Client: An arginine near the target's N-terminus stands out, with several light-chain residues gathered around it. The target is a class I/II-fold, pyridoxal phosphate-dependent aminotransferase from Achromobacter: MPRNQAFQRRRDDCLDALNAIEGIHCRTPEGAFYLFPSCEGLIGRTTPQGRVLKSDVHVSQFFLEAAHVAVVPGSAFGAEGYFRISFATSDERLAQACKRLRDTCDTLD

My starting binder is this antibody Fv: VH: QVQLKESGPGLVAPSQSLSITCTVSGFPLTGYLIHWVRQPPGKGLEWLGVIGNGIPLEYNSALMSRLSINRDNSKSQVFLKLNSLQTDDTAIYYCARENDRDGKALDYWGQGTLVTVSA VL: DIQMTQSPASLSASVGETVTITCRASENIDFFVAWYQHKQGKSPQLLVYNADDLAEGVPSRFSGSGSGTQFSLKINSLQPEDFGSYYCQHLDTYIVTFGGGTKLEIK

The two are predicted to dock like this:
Amino acid sequence: MPRNQAFQRRRDDCLDALNAIEGIHCRTPEGAFYLFPSCEGLIGRTTPQGRVLKSDVHVSQFFLEAAHVAVVPGSAFGAEGYFRISFATSDERLAQACKRLRDTCDTLD
Amino acid sequence: QVQLKESGPGLVAPSQSLSITCTVSGFPLTGYLIHWVRQPPGKGLEWLGVIGNGIPLEYNSALMSRLSINRDNSKSQVFLKLNSLQTDDTAIYYCARENDRDGKALDYWGQGTLVTVSA
Amino acid sequence: DIQMTQSPASLSASVGETVTITCRASENIDFFVAWYQHKQGKSPQLLVYNADDLAEGVPSRFSGSGSGTQFSLKINSLQPEDFGSYYCQHLDTYIVTFGGGTKLEIK
Repeated sequence: MPRNQAFQRRRDDCLDALNAIEGIHCRTPEGAFYLFPSCEGLIGRTTPQGRVLKSDVHVSQFFLEAAHVAVVPGSAFGAEGYFRISFATSDERLAQACKRLRDTCDTLD
Repeated sequence: QVQLKESGPGLVAPSQSLSITCTVSGFPLTGYLIHWVRQPPGKGLEWLGVIGNGIPLEYNSALMSRLSINRDNSKSQVFLKLNSLQTDDTAIYYCARENDRDGKALDYWGQGTLVTVSA
Repeated sequence: DIQMTQSPASLSASVGETVTITCRASENIDFFVAWYQHKQGKSPQLLVYNADDLAEGVPSRFSGSGSGTQFSLKINSLQPEDFGSYYCQHLDTYIVTFGGGTKLEIK
């Protein structure tokens, strides 16, 4: 189906964008509408406001506040050090979210 | 099998608080997001909020000042609390599981519990 | 936030007829629409997800279609058990938006 192939390209583009961010690593998912990246490489870093990110919950809150990107902390599923981001949205919204995440992560020490 | 079951007080007076328990079975609660939805008499479905593994993620903005969602540490239970009840809080209250695999939908729902707010 | 506008608000039809219910999103949501059936005294039941994927156990007389901002639920050959209310829904990250509902009455 053309829909499934276009959606897989969208997934792959998002995966590439996330893996280009220092401190984030994500494996290719199987059949899900979500990516489940590790943010362990961001834990311990400091925001421009001087806050230390001590958990995936802090990372997810930082993404919401500074990048305006809502994600689900992995701790919500018992998977500490990860977060869930959906690529089940429009191409434009996904590309903007990935850019904002990269720009925001670049501000961390 | 996957089941959710709401248990609530039935009749509650205005200005008091409502507490509803959602008990789940057949799946690991910690692996899923649980949503709360209500339906007032003669009206449509109204989303109330969502919680993960002990982490409330979002509340309906119109209700957030009166609403909290929590999880019981003892086991497979999710709680809805709504304070400062008004008669228009009368509704059937549901908990529902978010599907994390096949699509962005609520795949299993509880049977619902009717709460009537009346003097 | 995304708004879901559902029509008609109510609909009467006879057993054996075919009906279509529509839902319009305020912005492009691709194919991420679900449809639910809600009968009086019962829990809501998922019928369709991803606009046109039929949920397990749902009769093939139900079908969904659409993409972008316009979506439809079609019920072929209405049965007496099909009366009740129908809702479209979008889920954005973790925020759920329901359409206003369609009450289907069988004559």

Consultant: That arginine is target R3, numbering sequentially along each chain. Every structure and outcome here is computed, not measured, and real binding may differ. Each candidate is compared with the template, the best design so far.

Client: How do heavy-chain T30->A and E98->Y alter the interaction?

Consultant: The predicted interaction is diminished, and the pose is uncertain. T30 only grazes the target, whereas E98 hydrogen-bonds to target Y34 and forms a salt bridge with R84. Losing that charge is a plausible cause, though the mutations come together.

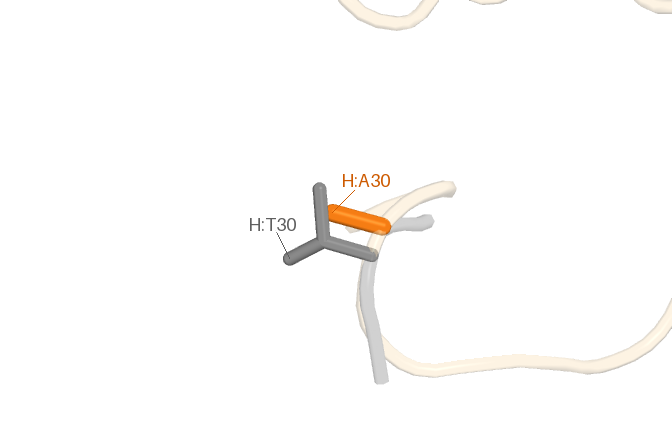
Heavy-chain T30->A, old side chain gray and new orange, with no target residue (blue in other close-ups) near enough to draw. Dashes in these pictures mark polar contacts in a single prediction; the text counts only contacts that most of the models share.

Client: Will the target be bound less tightly after heavy-chain N53->S with light-chain F31->D and Y94->L?

Consultant: Yes, less tightly, the prediction says, with no reliable placement. In the template, N53 makes a backbone hydrogen bond with target A76, F31 rests against R3 and F7, and Y94 against V72. All three side chains shrink, so blame is hard to assign.

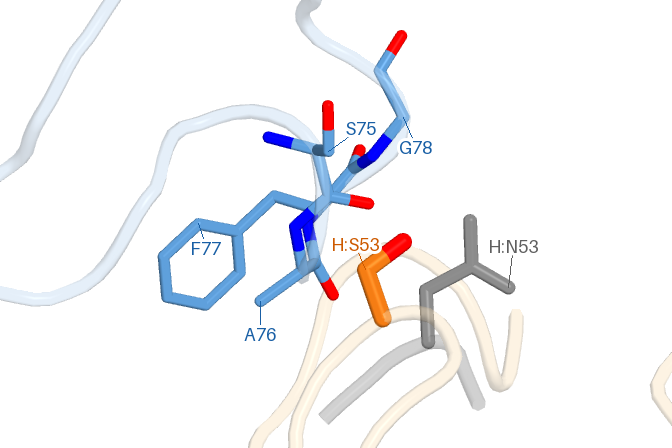
Heavy-chain N53->S, overlaid on the template's pose, beside target S75, A76, F77 and G78.

Client: What's the binding verdict on heavy-chain T30->L alone?

Consultant: Unfavorable: weaker predicted binding, and a doubtful pose. T30 merely brushes target A76, F77 and G78, so its contacts don't explain this.

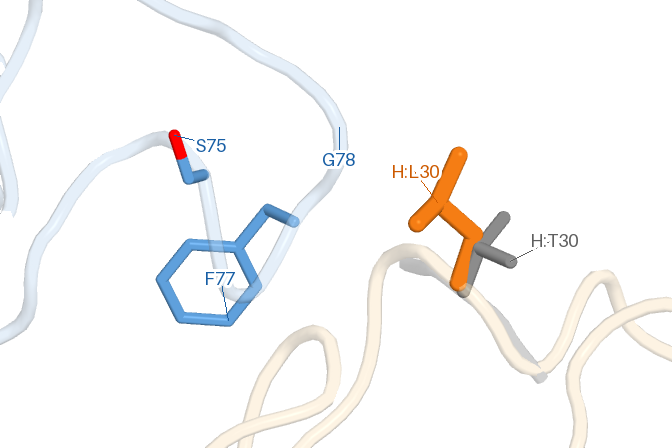
Heavy-chain T30->L, overlaid on the template's pose, near target S75, F77 and G78.

Client: Does heavy-chain E98->P with light-chain Y94->N bind less or more avidly than the template?

Consultant: Less avidly, as modelled, without a dependable pose. Proline cannot pair with target R84 and restricts the loop's backbone, while asparagine offers V72 little nonpolar surface. Either could be responsible.

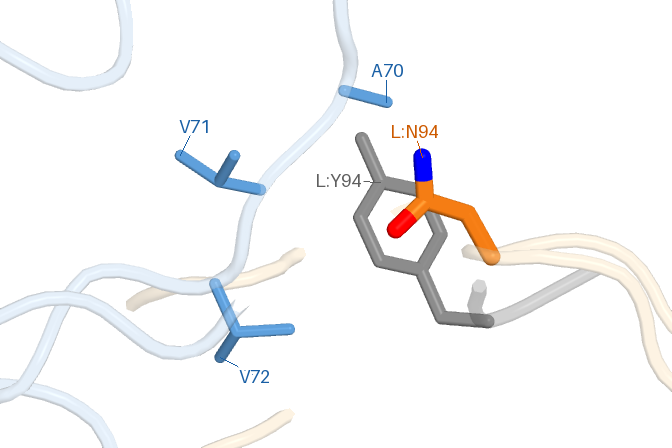
Light-chain Y94->N, overlaid on the template's pose, beside target A70, V71 and V72.

Client: Is heavy-chain D100->L a weaker or stronger partner?

Consultant: Weaker, it appears from the prediction, which cannot place it confidently. D100 scarcely meets target Y34, so no lost contact accounts for it. Perhaps the aspartate supports the shape of CDR-H3.

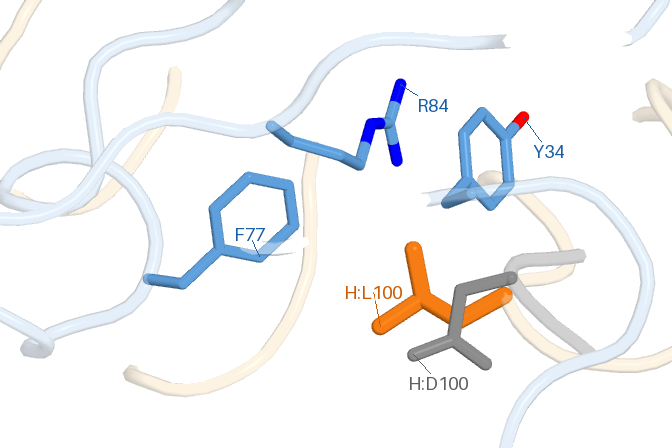
Heavy-chain D100->L with target Y34, F77 and R84.

Client: Before I order heavy-chain E98->Y with light-chain F31->W and D52->Q, do they hurt binding?

Consultant: Yes, predicted binding suffers, and the pose is unresolved. Two salt-bridging acids disappear, E98 opposite target R84 and D52 opposite R3, while tryptophan adds bulk where F31 meets R3 and F7. Their separate effects are unknown.

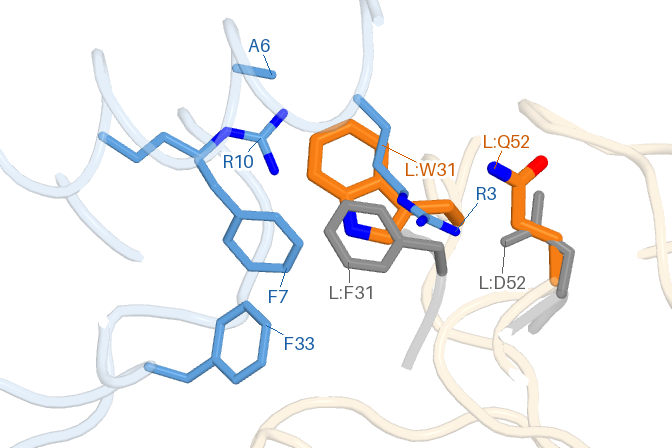
Light-chain F31->W and D52->Q with target R3, F7, R10 and F33.

Client: How do heavy-chain N99->F and light-chain F31->E change the interaction?

Consultant: The computed interaction is diminished, with no trustworthy pose. N99 hardly reaches target Y34. Glutamate might suit R3 but gives up the ring lying against F7. That could matter, as could the new bulk in CDR-H3.

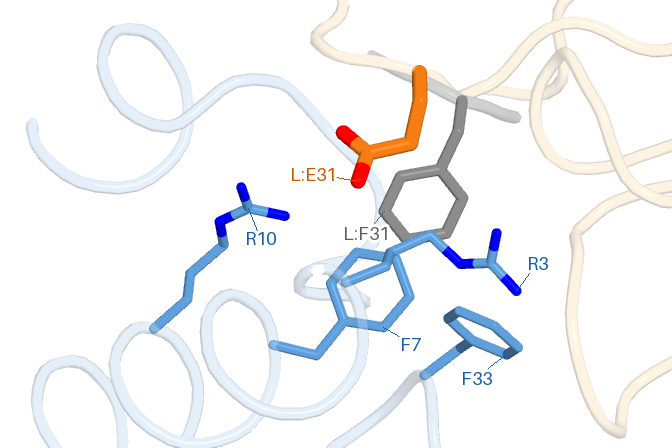
Light-chain F31->E with target R3, F7, R10 and F33.

Client: Will the target be held less tightly after heavy-chain I55->L?

Consultant: No, more tightly, according to the prediction. Isoleucine lies against target S75 and A76, while leucine reaches P73. Branching farther from the backbone probably suits that nonpolar ring, even though heavy-chain K104 loses its packing against target A88. This becomes the template.

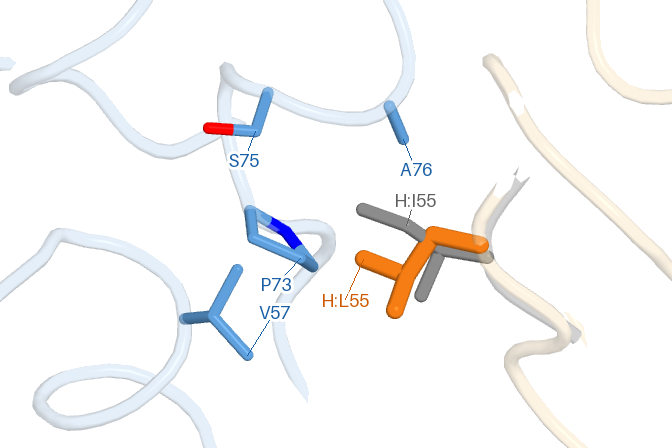
Heavy-chain I55->L with target V57, P73, S75 and A76.

Client: What's the verdict on light-chain Y94->L alone?

Consultant: Unfavorable: binding is predicted to weaken, and the placement is unsure. Tyrosine covers target V72. Leucine is hydrophobic too, so the broad ring may be what counts, which also fits the earlier candidates carrying leucine or asparagine here.

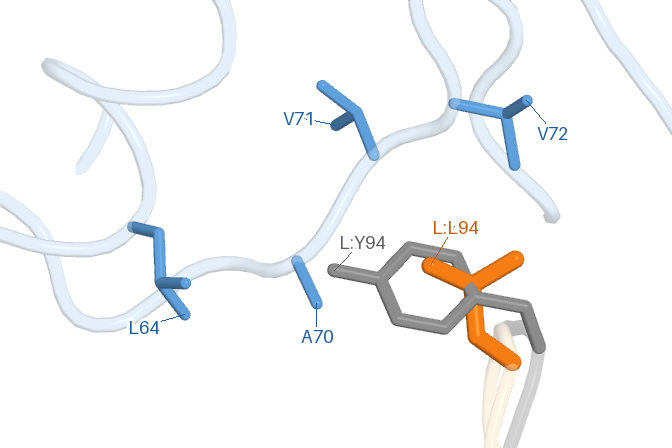
Light-chain Y94->L with target L64, A70, V71 and V72.

Client: Does heavy-chain K104->I with light-chain D52->E bind less or more avidly?

Consultant: Far more avidly, as modelled. Position 104 trades a hydrogen bond to target S86 for nonpolar contact with A88. The longer E52 keeps the salt bridge to R3 and also lies against it, and light-chain T93 gains a backbone hydrogen bond to target R84. Removing a positive charge may also suit this arginine-rich site. Neither mutation is isolated, and both join the template.

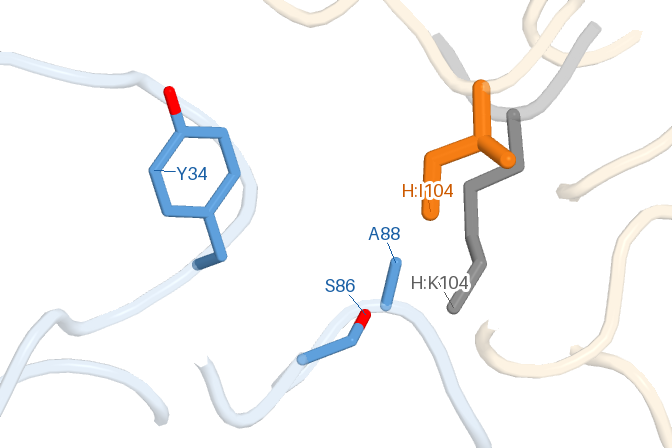
Heavy-chain K104->I with target Y34, S86 and A88.

Client: Do heavy-chain T30->L, R101->E and A105->T make a weaker or stronger partner?

Consultant: Much stronger, the prediction suggests. L30 now sits against target G78, though E101 barely reaches the target and T105 makes no lasting contact. CDR-H3 seems to resettle: its D100 gains a backbone hydrogen bond to target Y34, D102 meets F33, and I104 moves from A88 to F33. Since T30->L alone fares worse on the earlier template, its effect may depend on its surroundings. All three carry forward.

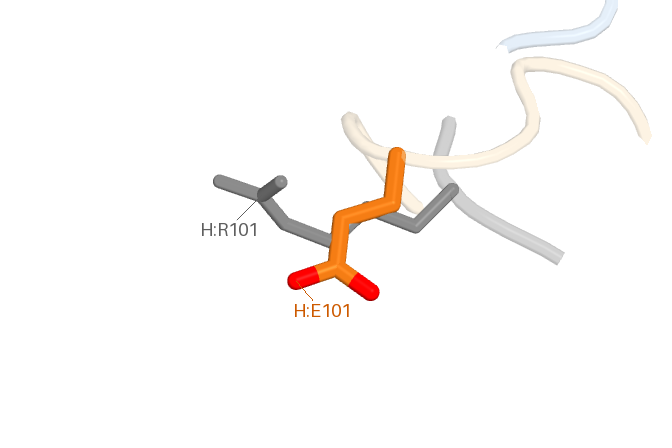
Heavy-chain R101->E, with no target residue near enough to draw.

Client: Before I order heavy-chain G31->I with light-chain T93->W, do they hurt binding?

Consultant: Yes, predicted binding suffers badly. Heavy-chain 31 skims target F77 either way. Tryptophan keeps A70 and reaches I85, S86 and A97, but loses V71 and the backbone hydrogen bond to R84. Heavy-chain I104 also leaves target F33, and light-chain N28 and F31 leave S90 and F7. The large ring may push the interface out of register, though G31->I could contribute.

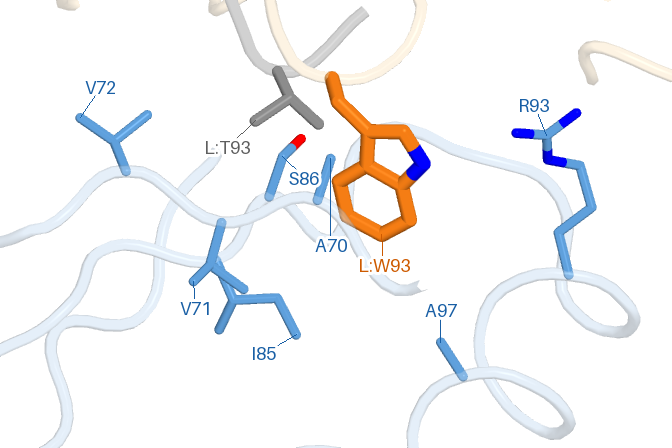
Light-chain T93->W with target A70, V71, I85, S86 and A97.

Client: How do heavy-chain E98->K and light-chain D30->E and D92->A alter the interaction?

Consultant: It is greatly diminished in the prediction, with no credible pose. These three acids pair with target R84, R10 and R93, respectively. One charge is reversed, one extended and one removed, so the salt bridges probably matter, but I cannot rank them.

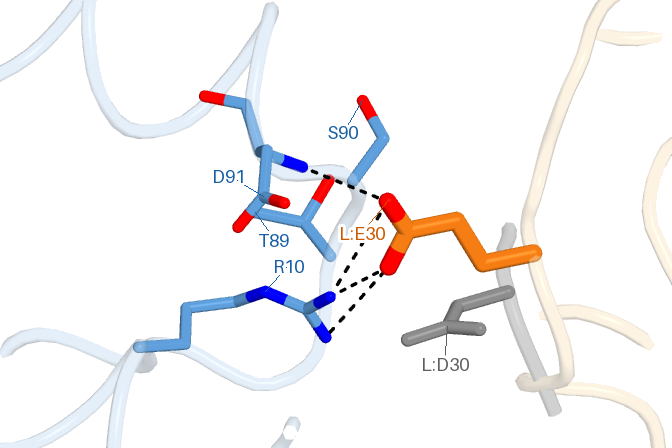
Light-chain D30->E with target R10, T89, S90 and D91.

Client: Will the target be bound less tightly after heavy-chain L33->N?

Consultant: Yes, far less tightly, as computed, and the pose becomes uncertain. Leucine presses against target F77. A polar amide of similar size is probably a poor match for that aromatic ring.

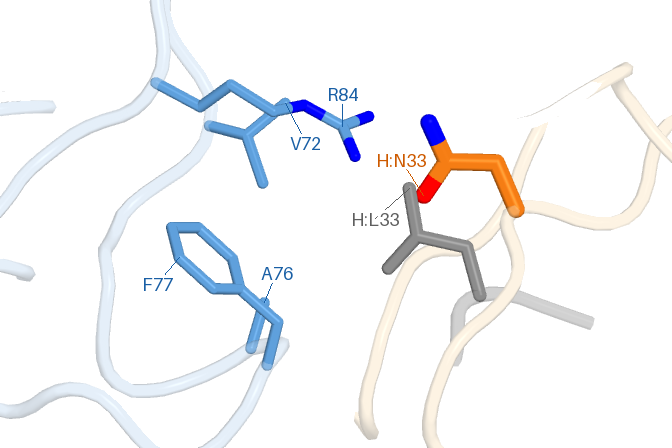
Heavy-chain L33->N with target V72, A76, F77 and R84.

Client: What's the binding verdict on light-chain F31->D, F32->V and N50->V?

Consultant: Unfavorable: weaker predicted binding. D31 gains a salt bridge to target R3 and still touches F7, while V50 preserves the backbone hydrogen bond to R3 and contact with F33. But light-chain F32 spans target F7, F33, A88 and T89, and valine keeps only A88. That is the likeliest cost, though it isn't isolated. Heavy-chain L55 also loses target P73.

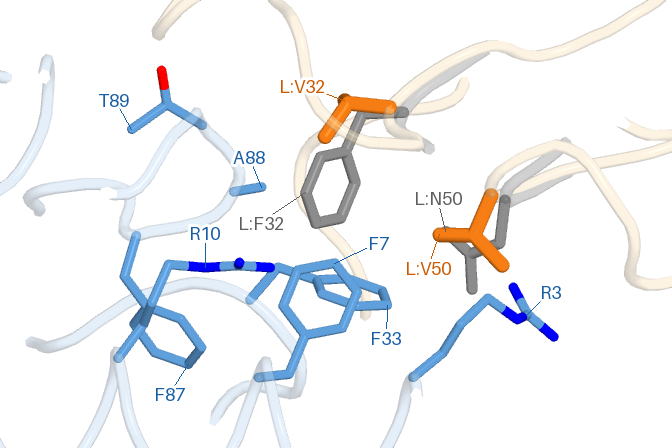
Light-chain F32->V and N50->V with target R3, F7, F33, A88 and T89.

Client: Which design comes out best?

Consultant: The template carrying heavy-chain T30->L, I55->L, R101->E, K104->I and A105->T, plus light-chain D52->E. Its predicted binding is far better than the start's, and its interface is confidently modelled: VH: QVQLKESGPGLVAPSQSLSITCTVSGFPLLGYLIHWVRQPPGKGLEWLGVIGNGLPLEYNSALMSRLSINRDNSKSQVFLKLNSLQTDDTAIYYCARENDEDGITLDYWGQGTLVTVSA VL: DIQMTQSPASLSASVGETVTITCRASENIDFFVAWYQHKQGKSPQLLVYNAEDLAEGVPSRFSGSGSGTQFSLKINSLQPEDFGSYYCQHLDTYIVTFGGGTKLEIK

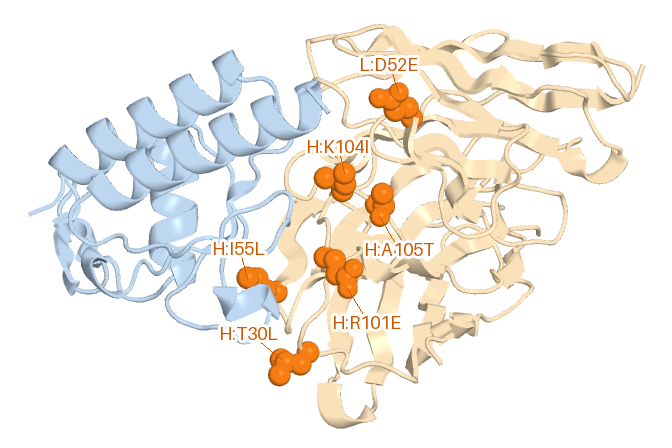
The final complex, target pale blue and binder pale orange, with side chains that differ from the start as orange spheres.

Client: So what does this target want from a binder?

Consultant: The predictions favor acids facing its arginines: light-chain E52 and D53 at R3, light-chain D30 at R10, light-chain D92 at R93, and heavy-chain E98 at R84. They also favor nonpolar cover, with heavy-chain L33 on target F77, L55 and L57 on P73, and I104 on F33. The light chain supplies aromatic rings: F31 against target R3 and F7, F32 across the F7 and F33 patch, and Y94 on V72.

Single mutations support heavy-chain L33, L55 and D100 and light-chain Y94; the rest is inferred from contacts and combinations. The predictions argue against removing the salt-bridging acids, making heavy-chain 33 polar, putting leucine at heavy-chain 100, shrinking the light-chain rings and, more tentatively, adding bulk at light-chain 93.